Q: Which surface of the target does this binder cover?

A: The target is Protease I from Microbacteriaceae, and the two-helix minibinder lies across an acid-rich patch of helices and neighbouring loops. Every structure and outcome here is a computed view of that interface, not a laboratory measurement.

Q: The target sequence is: MPALDGKRIALLVTNYGVEEAELADPRQAVEDAGGDPVIVAVEDSPVQSLVGDKDPGRTFTPDALMGEVSADDFDALIIPGGTINADNLRLQEDGIDLVAAFIDAGKPIAAICHGPWALVETGQLAEKTLTSYPSLQTDIINAGADWVDESVHVDDAGGWTLVTSRTPDDMEDFTRELVRVFREASGSRQADA

The starting binder is: NLLVALYDYLFRRYQRFDARRQARRTAGSGRSEAARQRDRLYVRRMRMILSRMKVLIRKAAAR

Here is the predicted structure of the unmutated complex.
Amino acid sequence: MPALDGKRIALLVTNYGVEEAELADPRQAVEDAGGDPVIVAVEDSPVQSLVGDKDPGRTFTPDALMGEVSADDFDALIIPGGTINADNLRLQEDGIDLVAAFIDAGKPIAAICHGPWALVETGQLAEKTLTSYPSLQTDIINAGADWVDESVHVDDAGGWTLVTSRTPDDMEDFTRELVRVFREASGSRQADA
Amino acid sequence: NLLVALYDYLFRRYQRFDARRQARRTAGSGRSEAARQRDRLYVRRMRMILSRMKVLIRKAAAR
Repeated sequence: MPALDGKRIALLVTNYGVEEAELADPRQAVEDAGGDPVIVAVEDSPVQSLVGDKDPGRTFTPDALMGEVSADDFDALIIPGGTINADNLRLQEDGIDLVAAFIDAGKPIAAICHGPWALVETGQLAEKTLTSYPSLQTDIINAGADWVDESVHVDDAGGWTLVTSRTPDDMEDFTRELVRVFREASGSRQADA
Repeated sequence: NLLVALYDYLFRRYQRFDARRQARRTAGSGRSEAARQRDRLYVRRMRMILSRMKVLIRKAAAR
């Protein structure tokens, strides 16, 4: 049976500025593992990606809007980066409420590059250990977490599992670990109220 | 334990408040932007406080 068979995975973005590889590659990895990747955006318009925060990348069609879904609709969450995308995402009340709902439900989250800014914005990073794009280190420490310099870090503290990576160079490690973690979603925590 | 009891009380209050806030937003209640901003700030602060309290509870249990 494919690792993510029957799993619906949200990929949370704004409609501009996501790092192309950080949306495309995790989406493909979920699909290759038999899961259903769902692009969740701010509005019903194309998602314009960037490469290196500068050059235009592909556009992507949203599958859903963050104001119209709930954490109950999904098994896991992926938060891609891209500096402009991530900076705008932390202003989206619907988006941050959705991230917080995943955390409150104990559902796993994977975040890469600047994506952890959304986690900082929830106020729920206390005692977590994670990596990110290096410029977020101070923000993450100020949010009460430990920052590590690793290609991927998996942290299960506080009743939810967080998979993080730094940049597209870490994509192989990032996608391997998120598939492994998302396969086991809810099975070990579902009986726990 | 008093810390655990306080956490459970505050978490339940937070959950009820947040559920009502989200219901009002979905219904399009027509509340002012200032009122919506106060609600967002309350939720953000409660999430942070509750997260920090869980840390303290866990550290106390480890002793």

Call the best design so far the parent. Should editing its Arg21 to Gln be avoided?

A: Yes, predicted binding drops. Arg21, in helix 1, forms salt bridges with target Glu93 and Asp97, whereas neutral Gln finds no steady partner. A new hydrogen bond from binder Tyr14 to target Asp104 apparently cannot compensate.

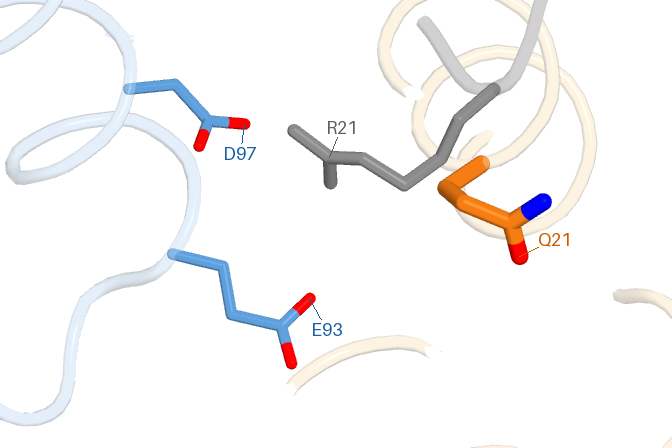
Arg21 (gray) to Gln (orange), with target Glu93 and Asp97 in blue. In every panel, a dashed line is a polar contact in that particular model; the text goes by what most predictions agree on, which may be fewer bonds.

Q: Asp18 to Asn: good idea or bad?

A: Good: predicted affinity rises, and this mutant becomes the parent. In helix 1, Asp18 has no steady contact, while Asn grazes target Asp97. Binder Phe11 and Gln22 now rest against target Asp104 and Asp97, respectively, though binder Val55 leaves target Ala126. Removing a negative charge probably eases repulsion.

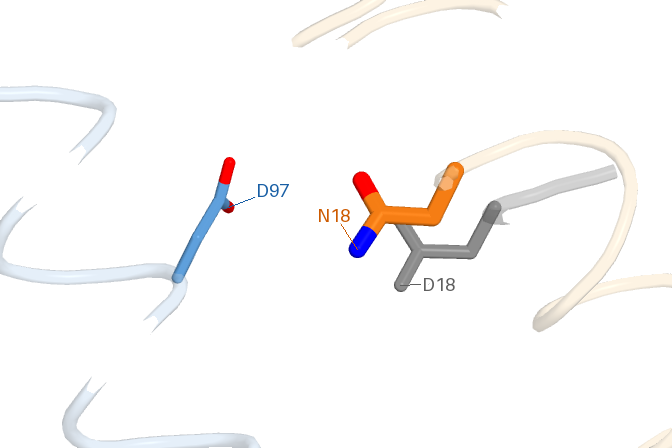
Asp18 to Asn, with target Asp97.

Q: Would Arg44 to Gln strengthen the grip?

A: No, modelled binding stays roughly level, so the parent stands. This helix 2 arginine only brushes target Glu121 and Thr122, and Gln brushes Glu121, so little seems at stake.

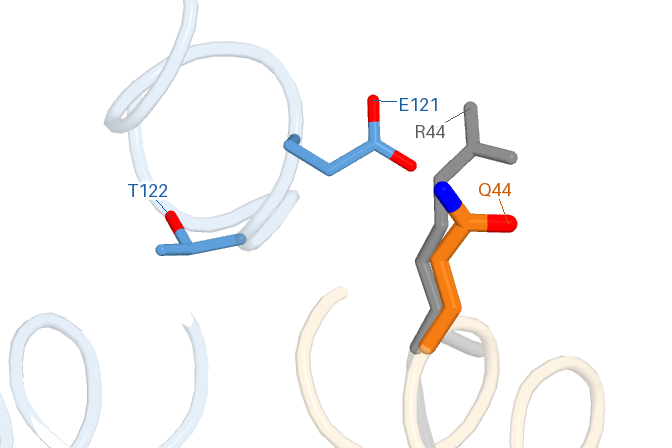
Arg44 to Gln, with target Glu121 and Thr122.

Q: Does the Arg44 to Met mutant bind better or worse than the parent?

A: Neither; it is predicted to be about the same. Met keeps the faint contact with target Glu121 and Thr122, suggesting that charge is dispensable here.

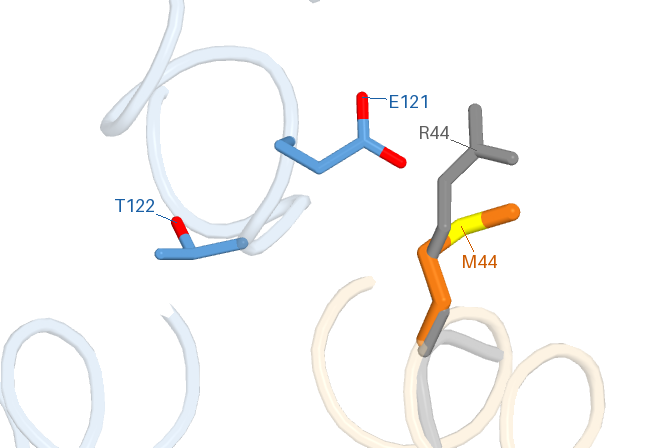
Arg44 to Met, with target Glu121 and Thr122.

Q: Should Tyr14 to Arg be avoided?

A: Yes, computed binding falls sharply. In helix 1, a light touch on target Asp104 becomes a salt bridge, but binder Gln22 loses its packing against target Asp97. The aromatic ring may help seat the helix in a way that a flexible arginine cannot.

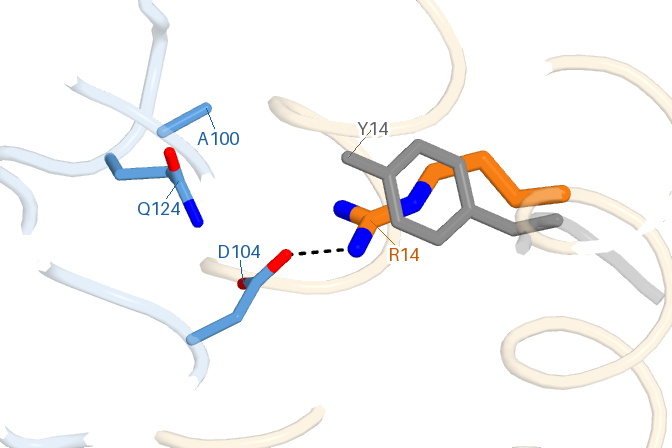
Tyr14 to Arg, with target Ala100, Asp104 and Gln124.

Q: Is Arg47 to Ser a good idea?

A: No, predicted binding is far worse. From helix 2, Arg47 pairs with target Asp97 and lies against Ala100, Thr122 and Gln124. Ser lacks both the reach and the charge, a likely cause, though the mutant cannot be placed reliably on the target.

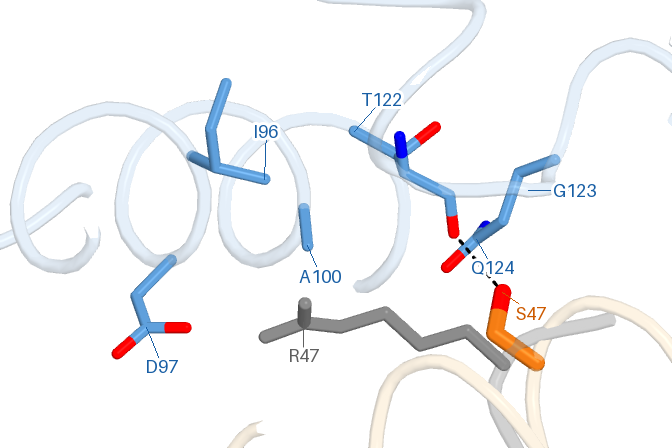
Arg47 to Ser, with target residues including Asp97, Ala100, Thr122 and Gln124.

Q: Would Arg25 to Ile tighten the hold?

A: No, the hold is expected to weaken greatly. Arg25, in helix 1, leans on target Glu93 and forms salt bridges with Glu93, Asp94 and Asp97. The mutant's position is uncertain, but a branched hydrocarbon offers these acids no polar partner.

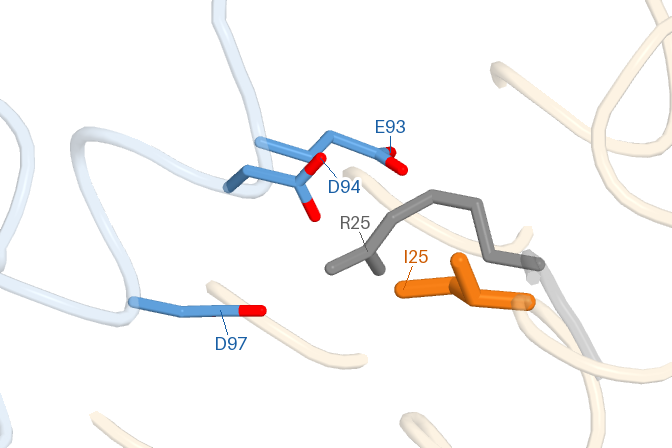
Arg25 to Ile, overlaid on the parent's pose, with target Glu93, Asp94 and Asp97.

Q: How does Arg44 to Lys compare with the parent?

A: Predicted binding is about the same. Lys turns a glancing contact into a salt bridge with target Glu121, so the level result again suggests that charge matters little at this position.

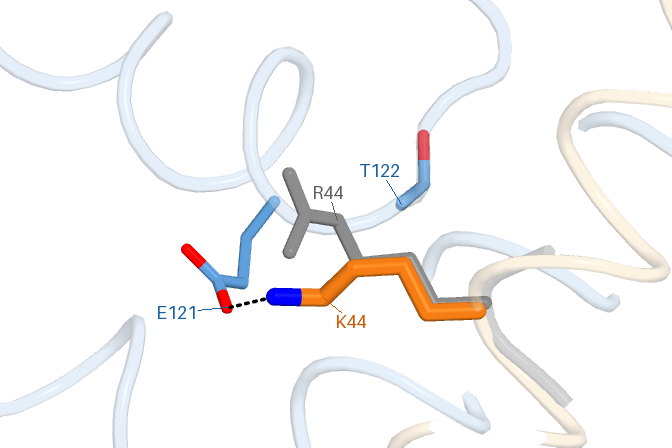
Arg44 to Lys, with target Glu121 and Thr122.

Q: Is Arg21 to Tyr an edit to avoid?

A: Yes, modelled binding drops steeply, and no dependable bound arrangement emerges. A bulky, neutral ring presumably cannot replace the salt bridges to target Glu93 and Asp97.

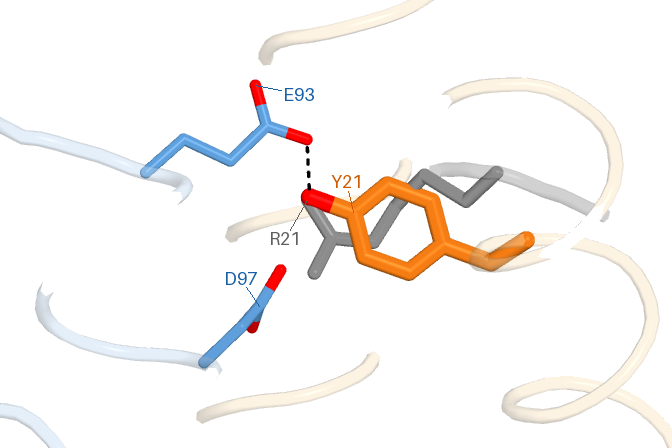
Arg21 to Tyr, with target Glu93 and Asp97.

Q: Arg58 to Leu: good or bad for binding?

A: Good: computed affinity rises, making this the new parent. Both side chains, near the end of helix 2, sit against target Gly158 in a loop. Glycine offers no charge to pair with, so a compact nonpolar neighbour may suit it better.

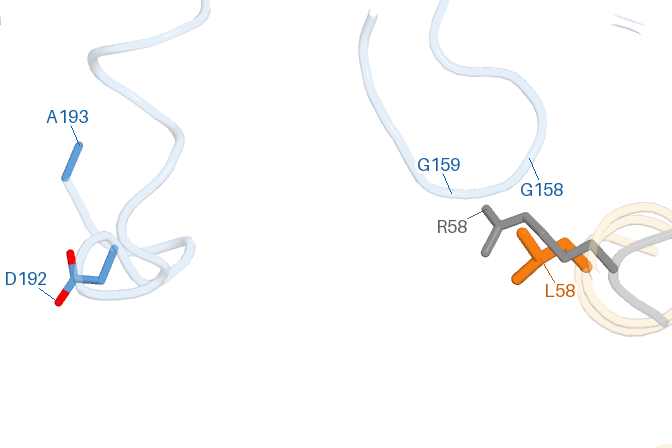
Arg58 to Leu, with target Gly158, Gly159, Asp192 and Ala193.

Q: Would Arg47 to His strengthen binding?

A: No, the predicted grip is much weaker. His hydrogen-bonds to target Gln124 and the Thr122 backbone, and binder Lys54 settles against target Gly158. However, the salt bridge to target Asp97 disappears, along with binder Gln22's contacts there, which probably outweighs those gains.

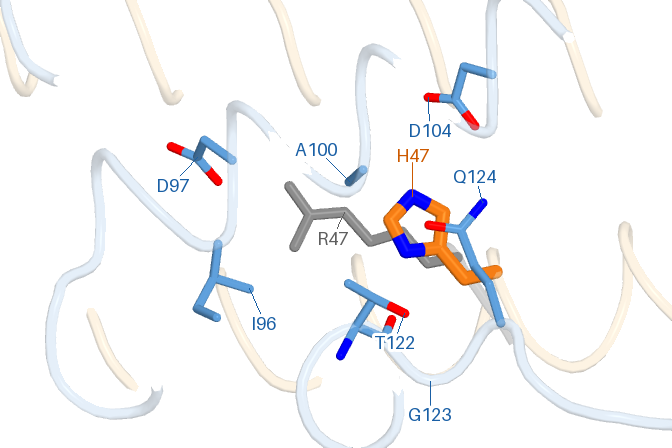
Arg47 to His, with target residues including Asp97, Thr122 and Gln124.

Q: Is the Arg25 to Asn mutant better or worse?

A: Neither, as modelled binding holds steady. Asn trades the salt bridges to target Glu93, Asp94 and Asp97 for a hydrogen bond to Glu93. Set beside Ile, this suggests that polarity matters more here than charge.

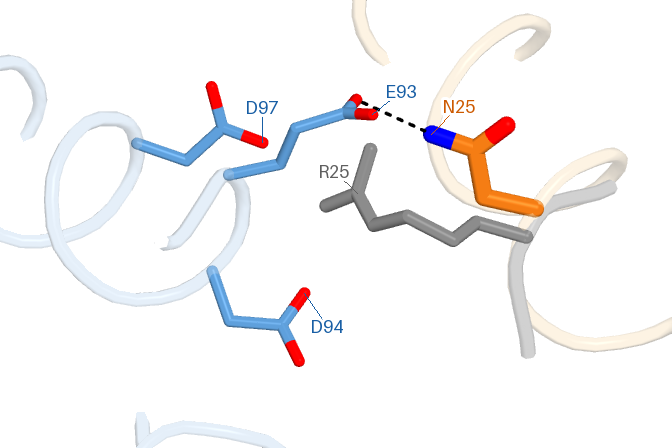
Arg25 to Asn, with target Glu93, Asp94 and Asp97.

Q: Should Tyr42 to Lys be avoided?

A: No, it boosts predicted binding, and the mutant becomes the parent. Neither residue at this helix 2 position steadily touches the target, so contacts do not explain the gain. Long-range attraction to the acidic target is one possibility.

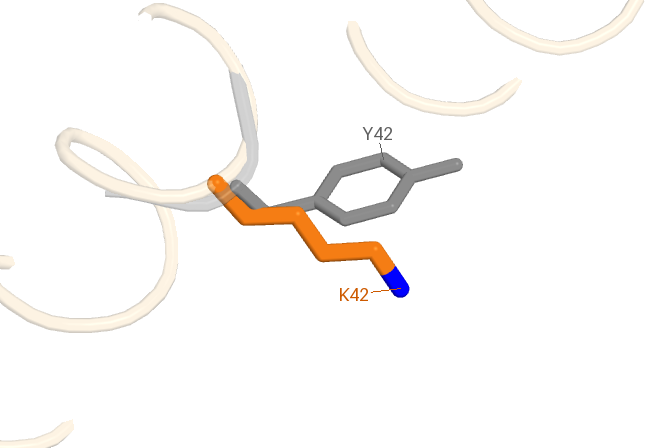
Tyr42 to Lys, with no target residue close enough to show.

Q: Arg21 to Lys: good idea or bad?

A: Neither, really; expected affinity barely moves. Lys keeps the salt bridges to target Glu93 and Asp97, although binder Arg25 loses its own to Asp97. Given Gln and Tyr, positive charge looks like the requirement.

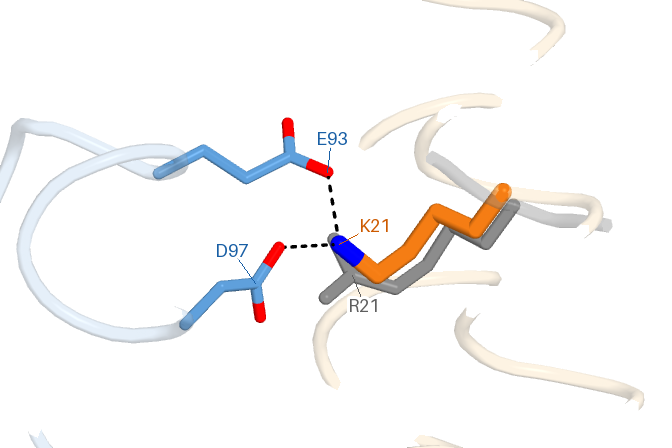
Arg21 to Lys, with target Glu93 and Asp97.

Q: Would Arg47 to Ala improve the grip?

A: No, computed binding is far weaker. Ala still meets target Gln124 but reaches neither Asp97 nor Ala100, pointing again to a need for length and charge.

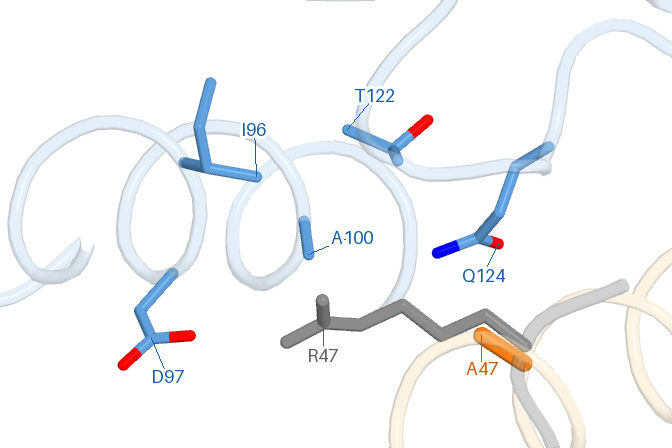
Arg47 to Ala, with target residues including Asp97, Ala100 and Gln124.

Q: I'm deciding whether to order the mutant that returns Leu58 to Arg. How does it bind compared with the parent?

A: Much worse, by prediction. Arg lies against target Gly159 as well as Gly158, yet forms no salt bridge. This fits the idea that the loop prefers a nonpolar partner.

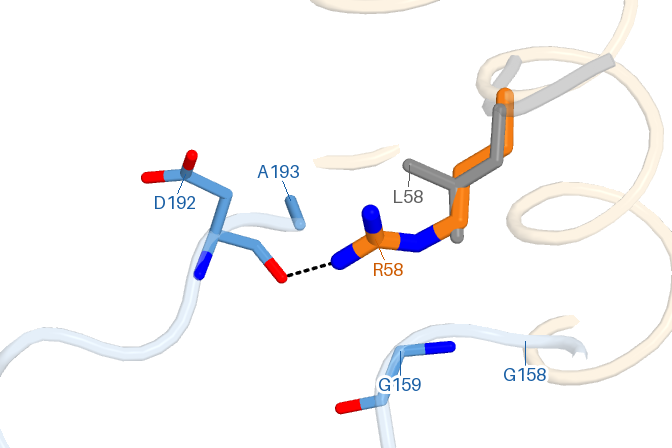
Leu58 to Arg, with target Gly158, Gly159, Asp192 and Ala193.

Q: Should Met48 to Gln be avoided?

A: Not necessarily; it is neutral for predicted binding, and the parent stays. Either side chain extends from helix 2 onto target Gly123, so similar size may be enough.

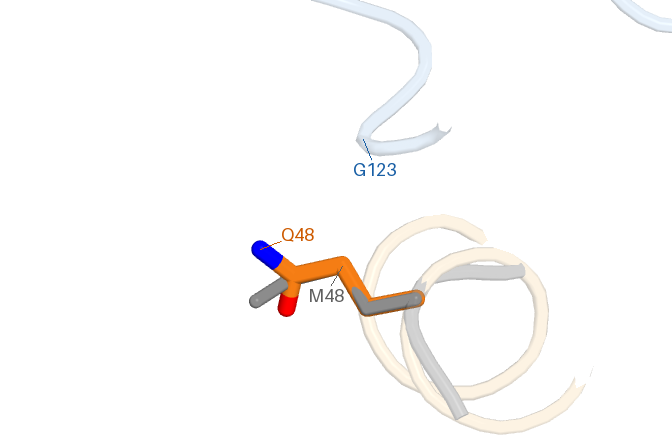
Met48 to Gln, with target Gly123.

Q: Which design comes out best overall?

A: The one carrying Asp18 to Asn, Arg58 to Leu and Tyr42 to Lys. It is predicted to bind far better than the start, with a confidently modelled interface.

Its sequence is: NLLVALYDYLFRRYQRFNARRQARRTAGSGRSEAARQRDRLKVRRMRMILSRMKVLILKAAAR

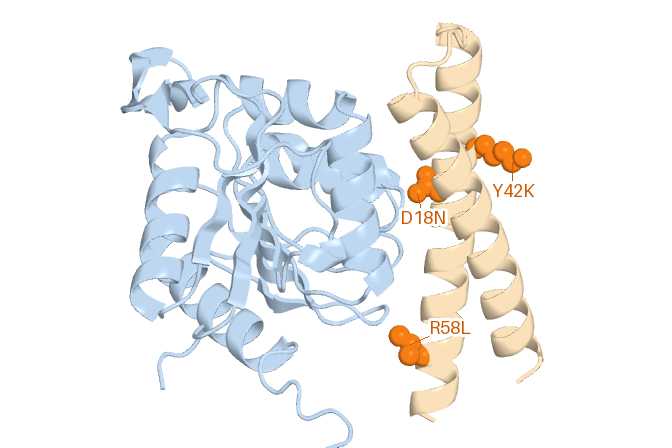
The final complex, with the target pale blue, the binder pale orange and the changed side chains as orange spheres.

Q: What does this target want from a binder?

A: The predictions favor an interface centred on target Glu93 and Asp97. On the binder, that means Arg or Lys at 21, Arg at 47, and a polar residue such as Arg or Asn at 25. Around these, they prefer Tyr at 14, Asn at 18, Lys at 42 and Leu at 58, while 44 and 48 tolerate the replacements tried.

They argue against an acid at 18, a neutral residue at 21, a shorter one at 47, or hydrophobic Ile at 25. Nor does positive charge help everywhere on this acidic surface: Arg at 14 or 58 is predicted to cost binding, even though at 14 it adds a salt bridge.